The target is a STAS/SEC14 domain-containing protein from Aquabacterium sp.

Target sequence: MPYTMAFDQEGSYLTVIHTGLVTLDELERGRIEATQRLQDANCLRMMVNLLGKQQELSAFDLYRFNVGNAAALPPLLRVAVLHRPEHRREADYMAELAQRSGINLNVFTQHDLAIEWLLSGQRLSDLPLA

Starting nanobody, numbered sequentially along the chain: QVQLQESGGGLVQPGGSLRLSCAASGSISGFDILGWYRQDPGKGRELVALISNGFPAMYAGSVKGRFTISRDNAKNTVYLEMSSLKPEDTAVYYCNAEVFGRGGYVDDFWGQGTQVTVSS

Folding the sequences together gives this model.
């Protein structure tokens, strides 16, 4: 069971949960499914929960994953990533790569702070003009 | 379908230099990630260098400062400039290209490999 995903009760954001030995291939497959679900629900908020991930990915794999994110993620998507404190080096690099690509992604160690940030931005449907 | 062809391998003495080339066929539809890998007999392929538009090139620690990856977009060709070669650099070198499609599907393409041998 590489990952699970579900919307919150109000449909405000999608949560993707990875556990165990998480590979680049698993992250890429998760991205395909998550992108489809976000599109179907017209949702631009996602939580990626990596608290259950056993080990850090290599810098090479993070680089490759980010290039794919830049190519495939919706441009206005807002992403919160939850990570173990001991995976800070991975999380910091992930955030750096996202910033270079213009991907709206922040990293957190606390679920409540991640959710607060994720919901603090305006929803696309609330904007006066598209 | 993209086809990749490596060239420029050969036998070289320690401390020597080689330039590997990887030419792509087909349309000039961009590659998202280009890379060089190498493989010793009986082992898996090891990543050597990656390049992508908008990002600095990335290198394995064992080759950083000695190898340089570059691309010529007009020729659809990627290069690996290798200098200060060591016996441990002996391997078959493979070119790889990754292309991300709609929905985030990943296609990757491999060349046939070129042998680099560093020996006195």

All structures and changes in binding described here came from computation, not from measurement.

## Design 1: G103K+G104A

Both substitutions replaced CDR3 glycines that only grazed the target, G103 at I32 and G104 at R31, I32 and A72. Predicted affinity fell sharply.

The variant had no reliable docking position, so there were no new contacts to interpret. Such faint original contacts hardly explain the loss. Glycine allows turns that other residues resist, and the loop may have needed that freedom at one or both positions.

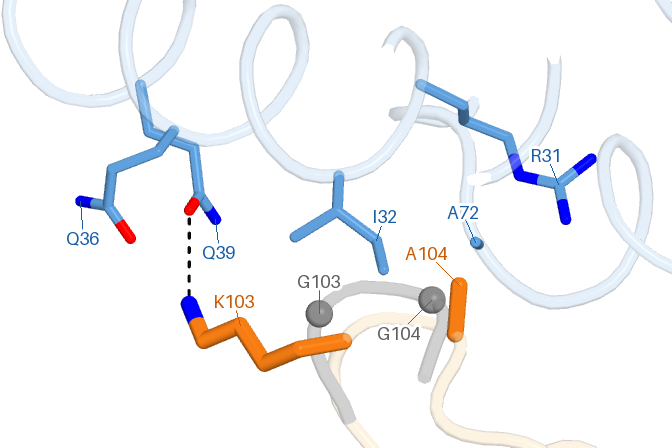
G103K+G104A near target R31, I32 and A72, with old side chains in gray, new ones in orange and target residues in blue. The close-ups each come from a single predicted structure, whose polar contacts are dashed; the text goes by what most predictions agree on, which may be fewer bonds.

## Design 2: L50F+F55I

In CDR2, L50 rested against target F60, Y63 and R64, while F55 lay against target Y63, V67, L97 and R100. This design was a much poorer predicted binder than the parent sequence.

No convincing complex emerged. Both positions remained hydrophobic, which suggests a problem of shape: a ring at 50 might have crowded the target's aromatics, or isoleucine's early branch might have fitted badly at 55.

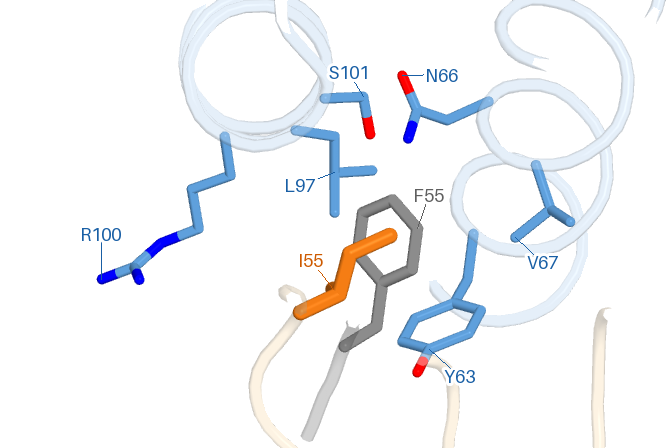
F55I with target Y63, V67, L97 and R100.

## Design 3: S52L

The nanobody's S52 sat against target Y63 and made a backbone hydrogen bond with it. With leucine there, the design came out far behind in the prediction.

The nanobody could no longer be placed with confidence. Because this was a single substitution, the loss belonged to position 52. CDR2 probably approached the tyrosine too closely to leave room for a bulky side chain.

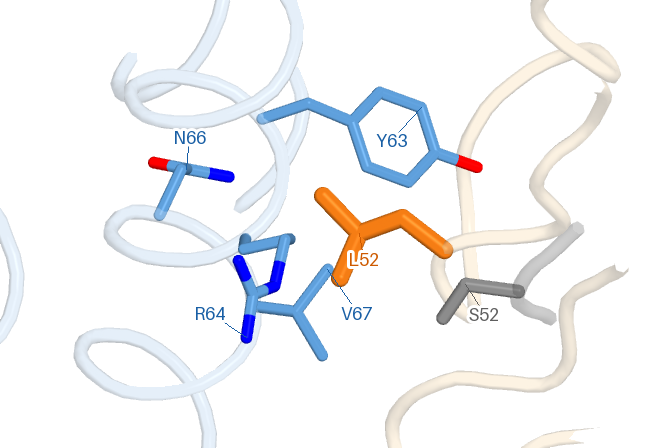
S52L laid onto the earlier design's pose, beside target Y63 and V67.

## Design 4: P56D+F100H

P56 in CDR2 touched target R100 and formed a backbone hydrogen bond with target Y63. The nanobody's F100, in CDR3, covered target V67, G68 and A71. Predicted affinity fell.

D56 kept the backbone bond but lost the contact with the arginine, despite its complementary charge. H100 stayed against G68 and hydrogen-bonded to its backbone, but gave up V67 and A71. The nanobody's F55 also lost target L97. The new polar bond apparently did not repay the lost nonpolar contact, though neither substitution could be blamed individually.

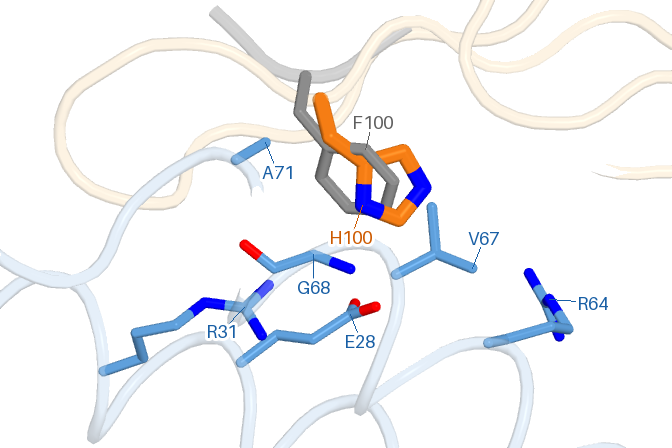
F100H with target V67, G68 and A71.

## Design 5: I33Q+L50I

I33 in CDR1 leaned on target R64 and V67, and L50 met target F60, Y63 and R64. The pair gave a far poorer predicted binder.

Its orientation on the target was unresolved. Glutamine may have been too polar beside the valine, or moving the branch point at 50 may have spoiled the fit against the aromatic rings.

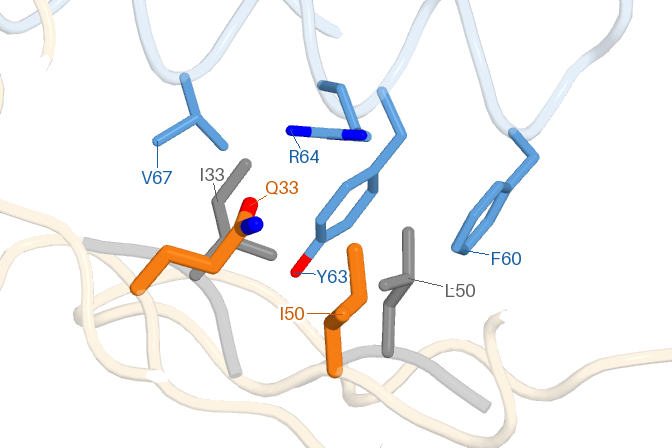
I33Q+L50I with target F60, Y63, R64 and V67.

## Design 6: I33P+M58D

Here I33, the neighbor of target R64 and V67, was changed together with M58, which stretched across target A59, F60, Y63 and Y93. Predicted affinity fell steeply.

No dependable binding mode was found. Proline could have distorted the strand leaving CDR1, and aspartate would have had to shed water to lie on a largely nonpolar patch. Either was a plausible cause.

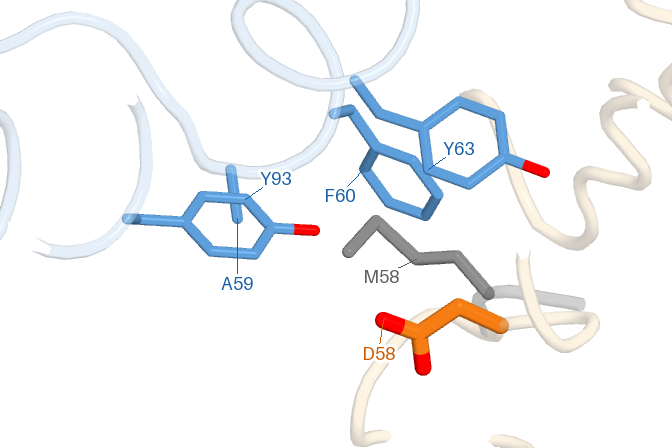
M58D laid onto the earlier design's pose, with target A59, F60, Y63 and Y93.

## Design 7: G104A

This design changed only G104, the CDR3 glycine that brushed target R31, I32 and A72. It came out well behind the parent sequence in the prediction, by a large margin.

Again the complex was poorly defined. One added methyl group was thus enough to produce the kind of loss seen in design 1, without G103K. Position 104 probably required a backbone conformation peculiar to glycine, or had no space for a side chain.

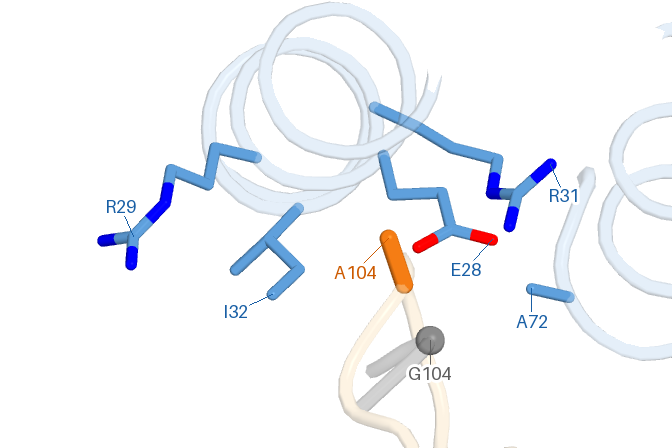
G104A with target R31, I32 and A72.

## Design 8: I33L+F55L

Leucine replaced both I33, which contacted target R64 and V67, and F55, which contacted target Y63, V67, L97 and R100. Predicted affinity rose, and this design became the parent sequence.

L33 kept the old contacts and added Y63, while L55 retained Y63, L97 and R100 but released V67. Elsewhere, the nanobody's framework Y37 gained a hydrogen bond to target R64, and M58 lost target Y93. The leucines may have let the nanobody settle more comfortably around Y63, although their contributions could not be separated. Evidently position 55 did not need an aromatic ring.

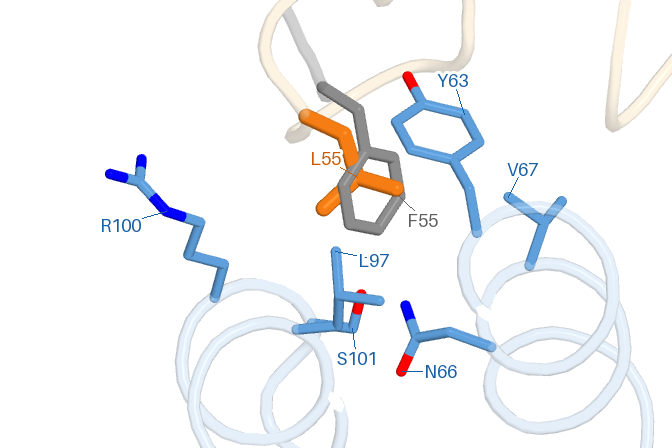
F55L with target Y63, V67, L97 and R100.

## Design 9: L33P+S52I

In the new parent sequence, L33 lay against target Y63, R64 and V67, and S52 only skimmed Y63 and V67. The variant was a much poorer predicted binder.

It did not settle into a credible pose. Both substitutions echoed earlier losses, with proline again threatening the backbone at 33 and a bulky residue again likely to crowd position 52.

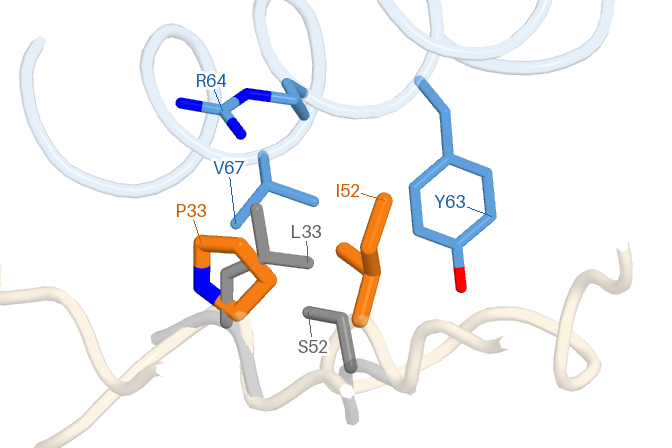
L33P+S52I laid onto the earlier design's pose, with target Y63, R64 and V67.

## Design 10: M58V

The nanobody's M58 now contacted target A59, F60 and Y63. Shortening it to valine made predicted affinity rise substantially, and the substitution was carried forward.

V58 touched the same residues, so the contacts alone did not explain the gain. Valine is compact, favors β-strands and has less flexibility to lose on binding than methionine. It may have covered the same hydrophobic patch at lower cost.

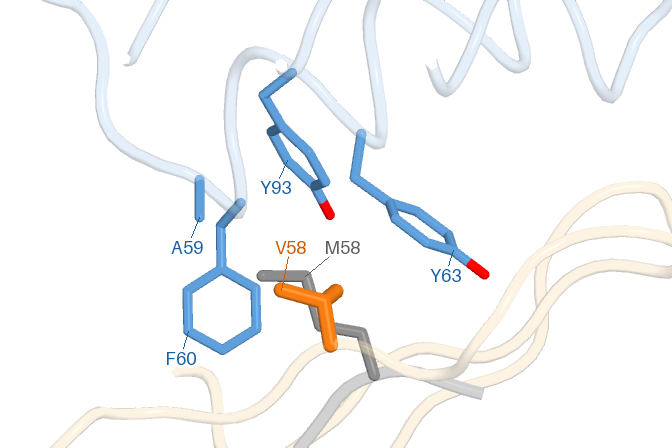
M58V with target A59, F60 and Y63.

## Design 11: S52A+Y105R

In this parent sequence, S52 was again close against target Y63, with its backbone hydrogen bond restored. Y105 in CDR3 had no persistent contact with the target. The design came out ahead in the prediction and became the parent sequence.

A52 preserved both interactions with Y63, showing that the serine hydroxyl was dispensable and fitting the idea that this site wanted a small residue. R105 lay near target R64, a pairing of like charges that would ordinarily be unfavorable. The contacts offered no clear reason for the gain, and either substitution might have supplied it.

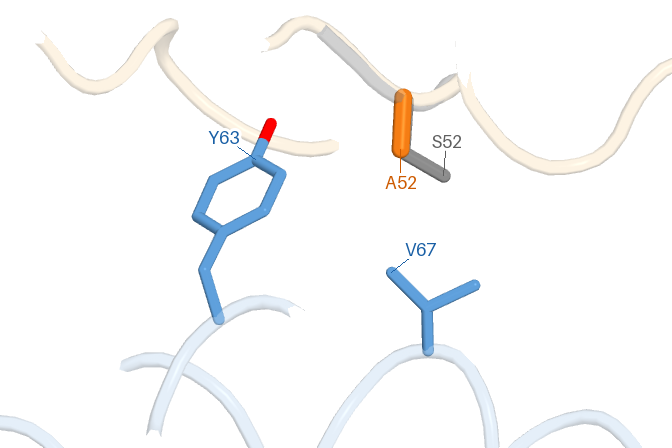
S52A with target Y63 and V67.

## Design 12: F100K

The nanobody's F100, whose ring lay over target V67 and G68, was changed to lysine. The result was a poorer predicted binder.

K100 formed a salt bridge with target E28 and still touched V67, but it lost G68 and brought a positive charge close to target R64. Meanwhile, the nanobody's L50 gained contact with R64, and R105 no longer sat near it. An exposed salt bridge was probably a poor exchange for a ring lying on the helix, particularly with a repelling arginine nearby.

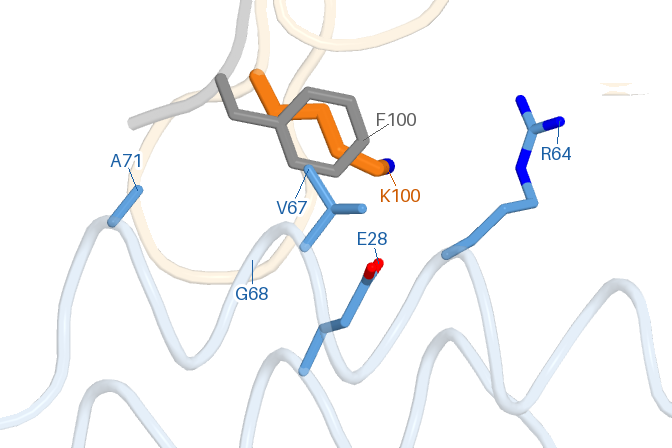
F100K with target E28, R64, V67 and G68.

## Design 13: F31L

The nanobody's F31, in CDR1, made no lasting contact with the target. With leucine in its place, predicted affinity was essentially unchanged, and the parent sequence was retained.

L31 also stayed clear of the target, which likely explained the indifference. A hydrogen bond appeared between the nanobody's R102 and target Q39, without evident benefit.

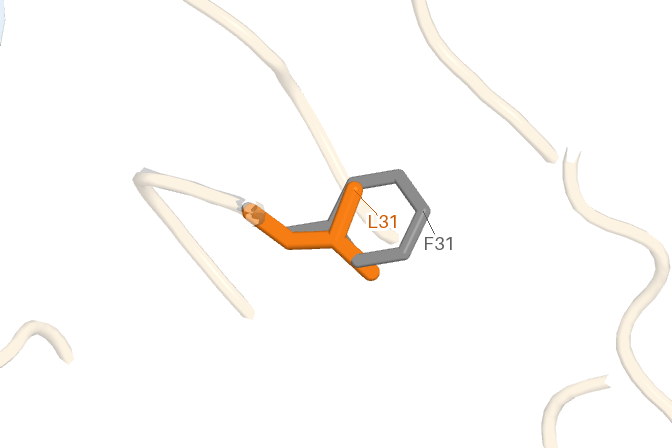
F31L, with no target residue close enough to be drawn.

## Design 14: L33D+F100I

L33 contacted target Y63 and R64, and the nanobody's F100 contacted target V67 and G68. Replacing both put the design far behind in the prediction.

There was no trustworthy model of the complex. Aspartate might in principle have paired with R64, but it also removed hydrophobic surface beside Y63. Isoleucine, for its part, lacked the flat face that phenylalanine presented to G68. Either or both could have undermined the fit.

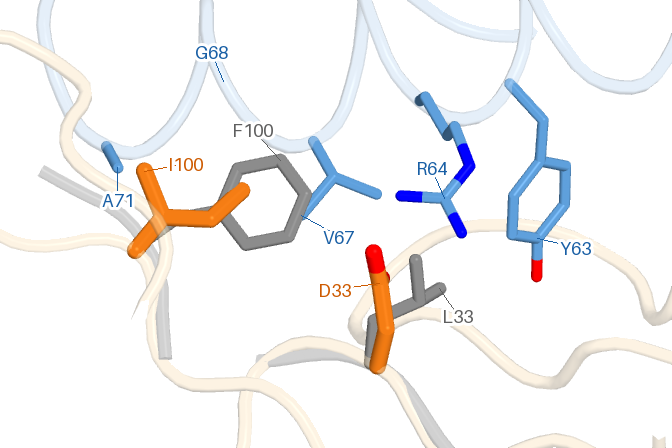
L33D+F100I laid onto the earlier design's pose, with target Y63, R64, V67 and G68.

## Design 15: G54P+L55P

Prolines went into adjacent CDR2 positions. G54 had only approached target R100, whereas L55 lay against target Y63, L97 and R100. Predicted affinity fell.

P54 made glancing contact with target R100 and S101. P55 stayed on Y63 and gained a backbone hydrogen bond with it, but no longer reached L97 or R100. The nanobody's L50 picked up target R64. The shorter reach at 55 was a likely cost, as was the constraint of consecutive prolines on the turn.

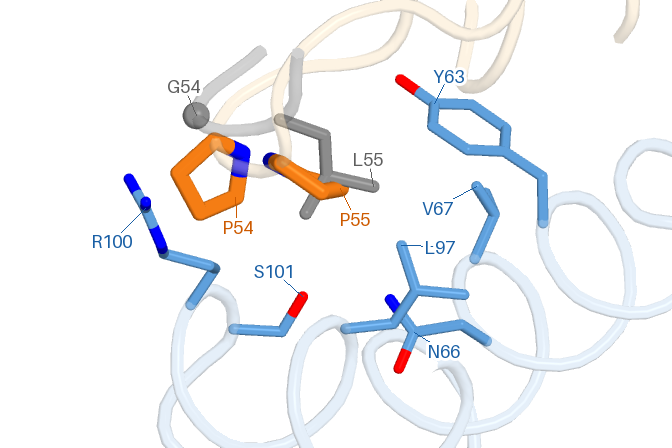
G54P+L55P with target Y63, L97, R100 and S101.

## Design 16: A52I+V58D

A52 nestled against target Y63 with a backbone hydrogen bond, and V58 covered target A59, F60 and Y63. This variant was a far poorer predicted binder than the parent sequence.

Its placement on the target was uncertain. As in earlier designs, bulk at 52 and charge at 58 accompanied a large loss, plausibly through crowding and the burial of a carboxylate.

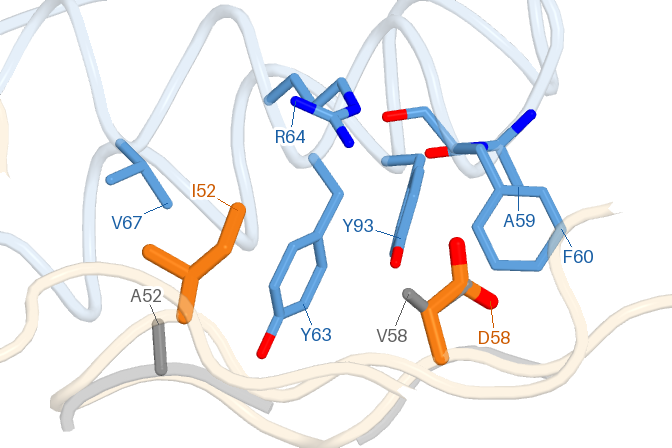
A52I+V58D laid onto the earlier design's pose, with target A59, F60 and Y63.

## Design 17: V58I+F100Y

The nanobody's V58 met target A59, F60 and Y63, and its F100 met target V67 and G68. After both were slightly enlarged, the design came out about level in the prediction, so the parent sequence stayed.

Both new residues kept the old contacts, and Y100 added a hydrogen bond to target R64. The nanobody's L33, L50 and R102 also gained contact with target V67, R64 and I32, respectively. Preserving a branched hydrophobe at 58 and a ring at 100 seemed sufficient to maintain the fit, though opposing effects could have cancelled.

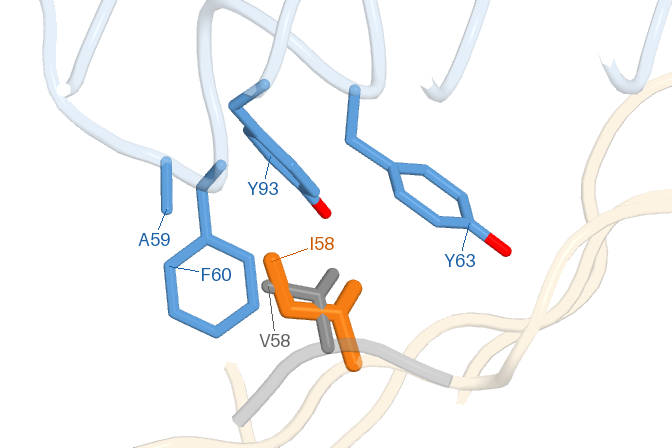
V58I with target A59, F60 and Y63.

## Design 18: I51G+G103S

I51 in CDR2 was only marginally in contact with target Y63, as was G103 in CDR3 with target E28, R31 and I32. Predicted affinity held roughly steady, and neither substitution was kept.

G51 still brushed Y63, and S103 brushed only I32. The nanobody's L33 and L50 gained target V67 and R64, respectively, while Y37 lost its hydrogen bond to R64. Both substituted positions seemed peripheral to binding, and 103 tolerated a small side chain where 104 had not.

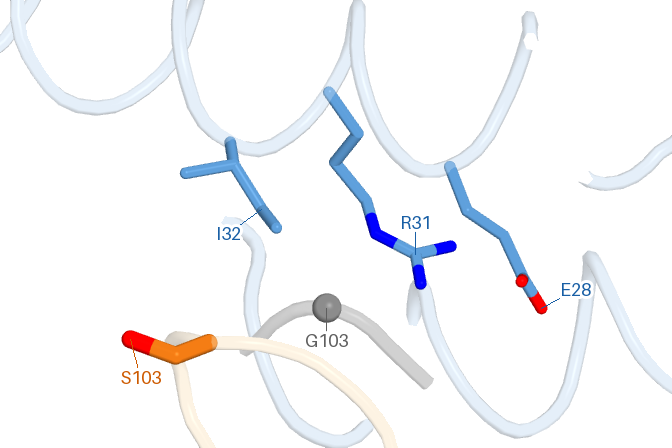
G103S with target E28, R31 and I32.

## What the predictions favored

The best sequence overall was design 11, which carried I33L+S52A+F55L+M58V+Y105R. It was a far better predicted binder than the starting nanobody, with a confidently modelled interface.

Final sequence: QVQLQESGGGLVQPGGSLRLSCAASGSISGFDLLGWYRQDPGKGRELVALIANGLPAVYAGSVKGRFTISRDNAKNTVYLEMSSLKPEDTAVYYCNAEVFGRGGRVDDFWGQGTQVTVSS

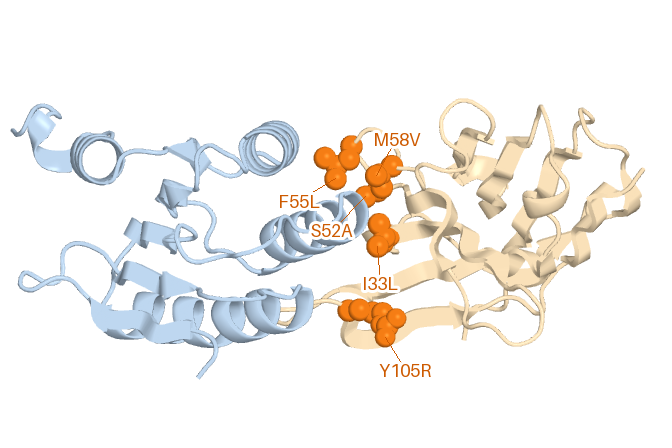
The whole final complex, with the target in pale blue, the nanobody in pale orange and side chains that differ from the start as orange spheres.

The predictions favored a close, mostly hydrophobic fit around the target helix bearing F60, Y63, R64 and V67. Target Y63 was the hub, surrounded by the nanobody's L33, L50, A52, L55, P56 and V58, with backbone hydrogen bonds from A52 and P56. The nanobody's L47, L50, V58 and A60 covered target F60, while L55 reached target L97 and R100. Target R64 formed a salt bridge with the nanobody's E98 and a hydrogen bond with Y37, and the nanobody's R102 met target R31 and A72, though none of these nanobody residues was varied.

The clearest predicted preferences, from single substitutions, were for a small residue at nanobody position 52, a compact branched hydrophobe at 58, an aromatic ring over lysine at 100, and glycine at 104. Paired substitutions also supported leucine at 33 and 55 and keeping L50, while the value of R105 remained unclear.

The predictions disfavored bulk at 52, even a methyl group at 104, and trading the ring at 100 for a salt bridge. With less certainty, because they were only tried in pairs, they also argued against polar residues or proline at 33, aspartate at 58, and prolines at 54 and 55.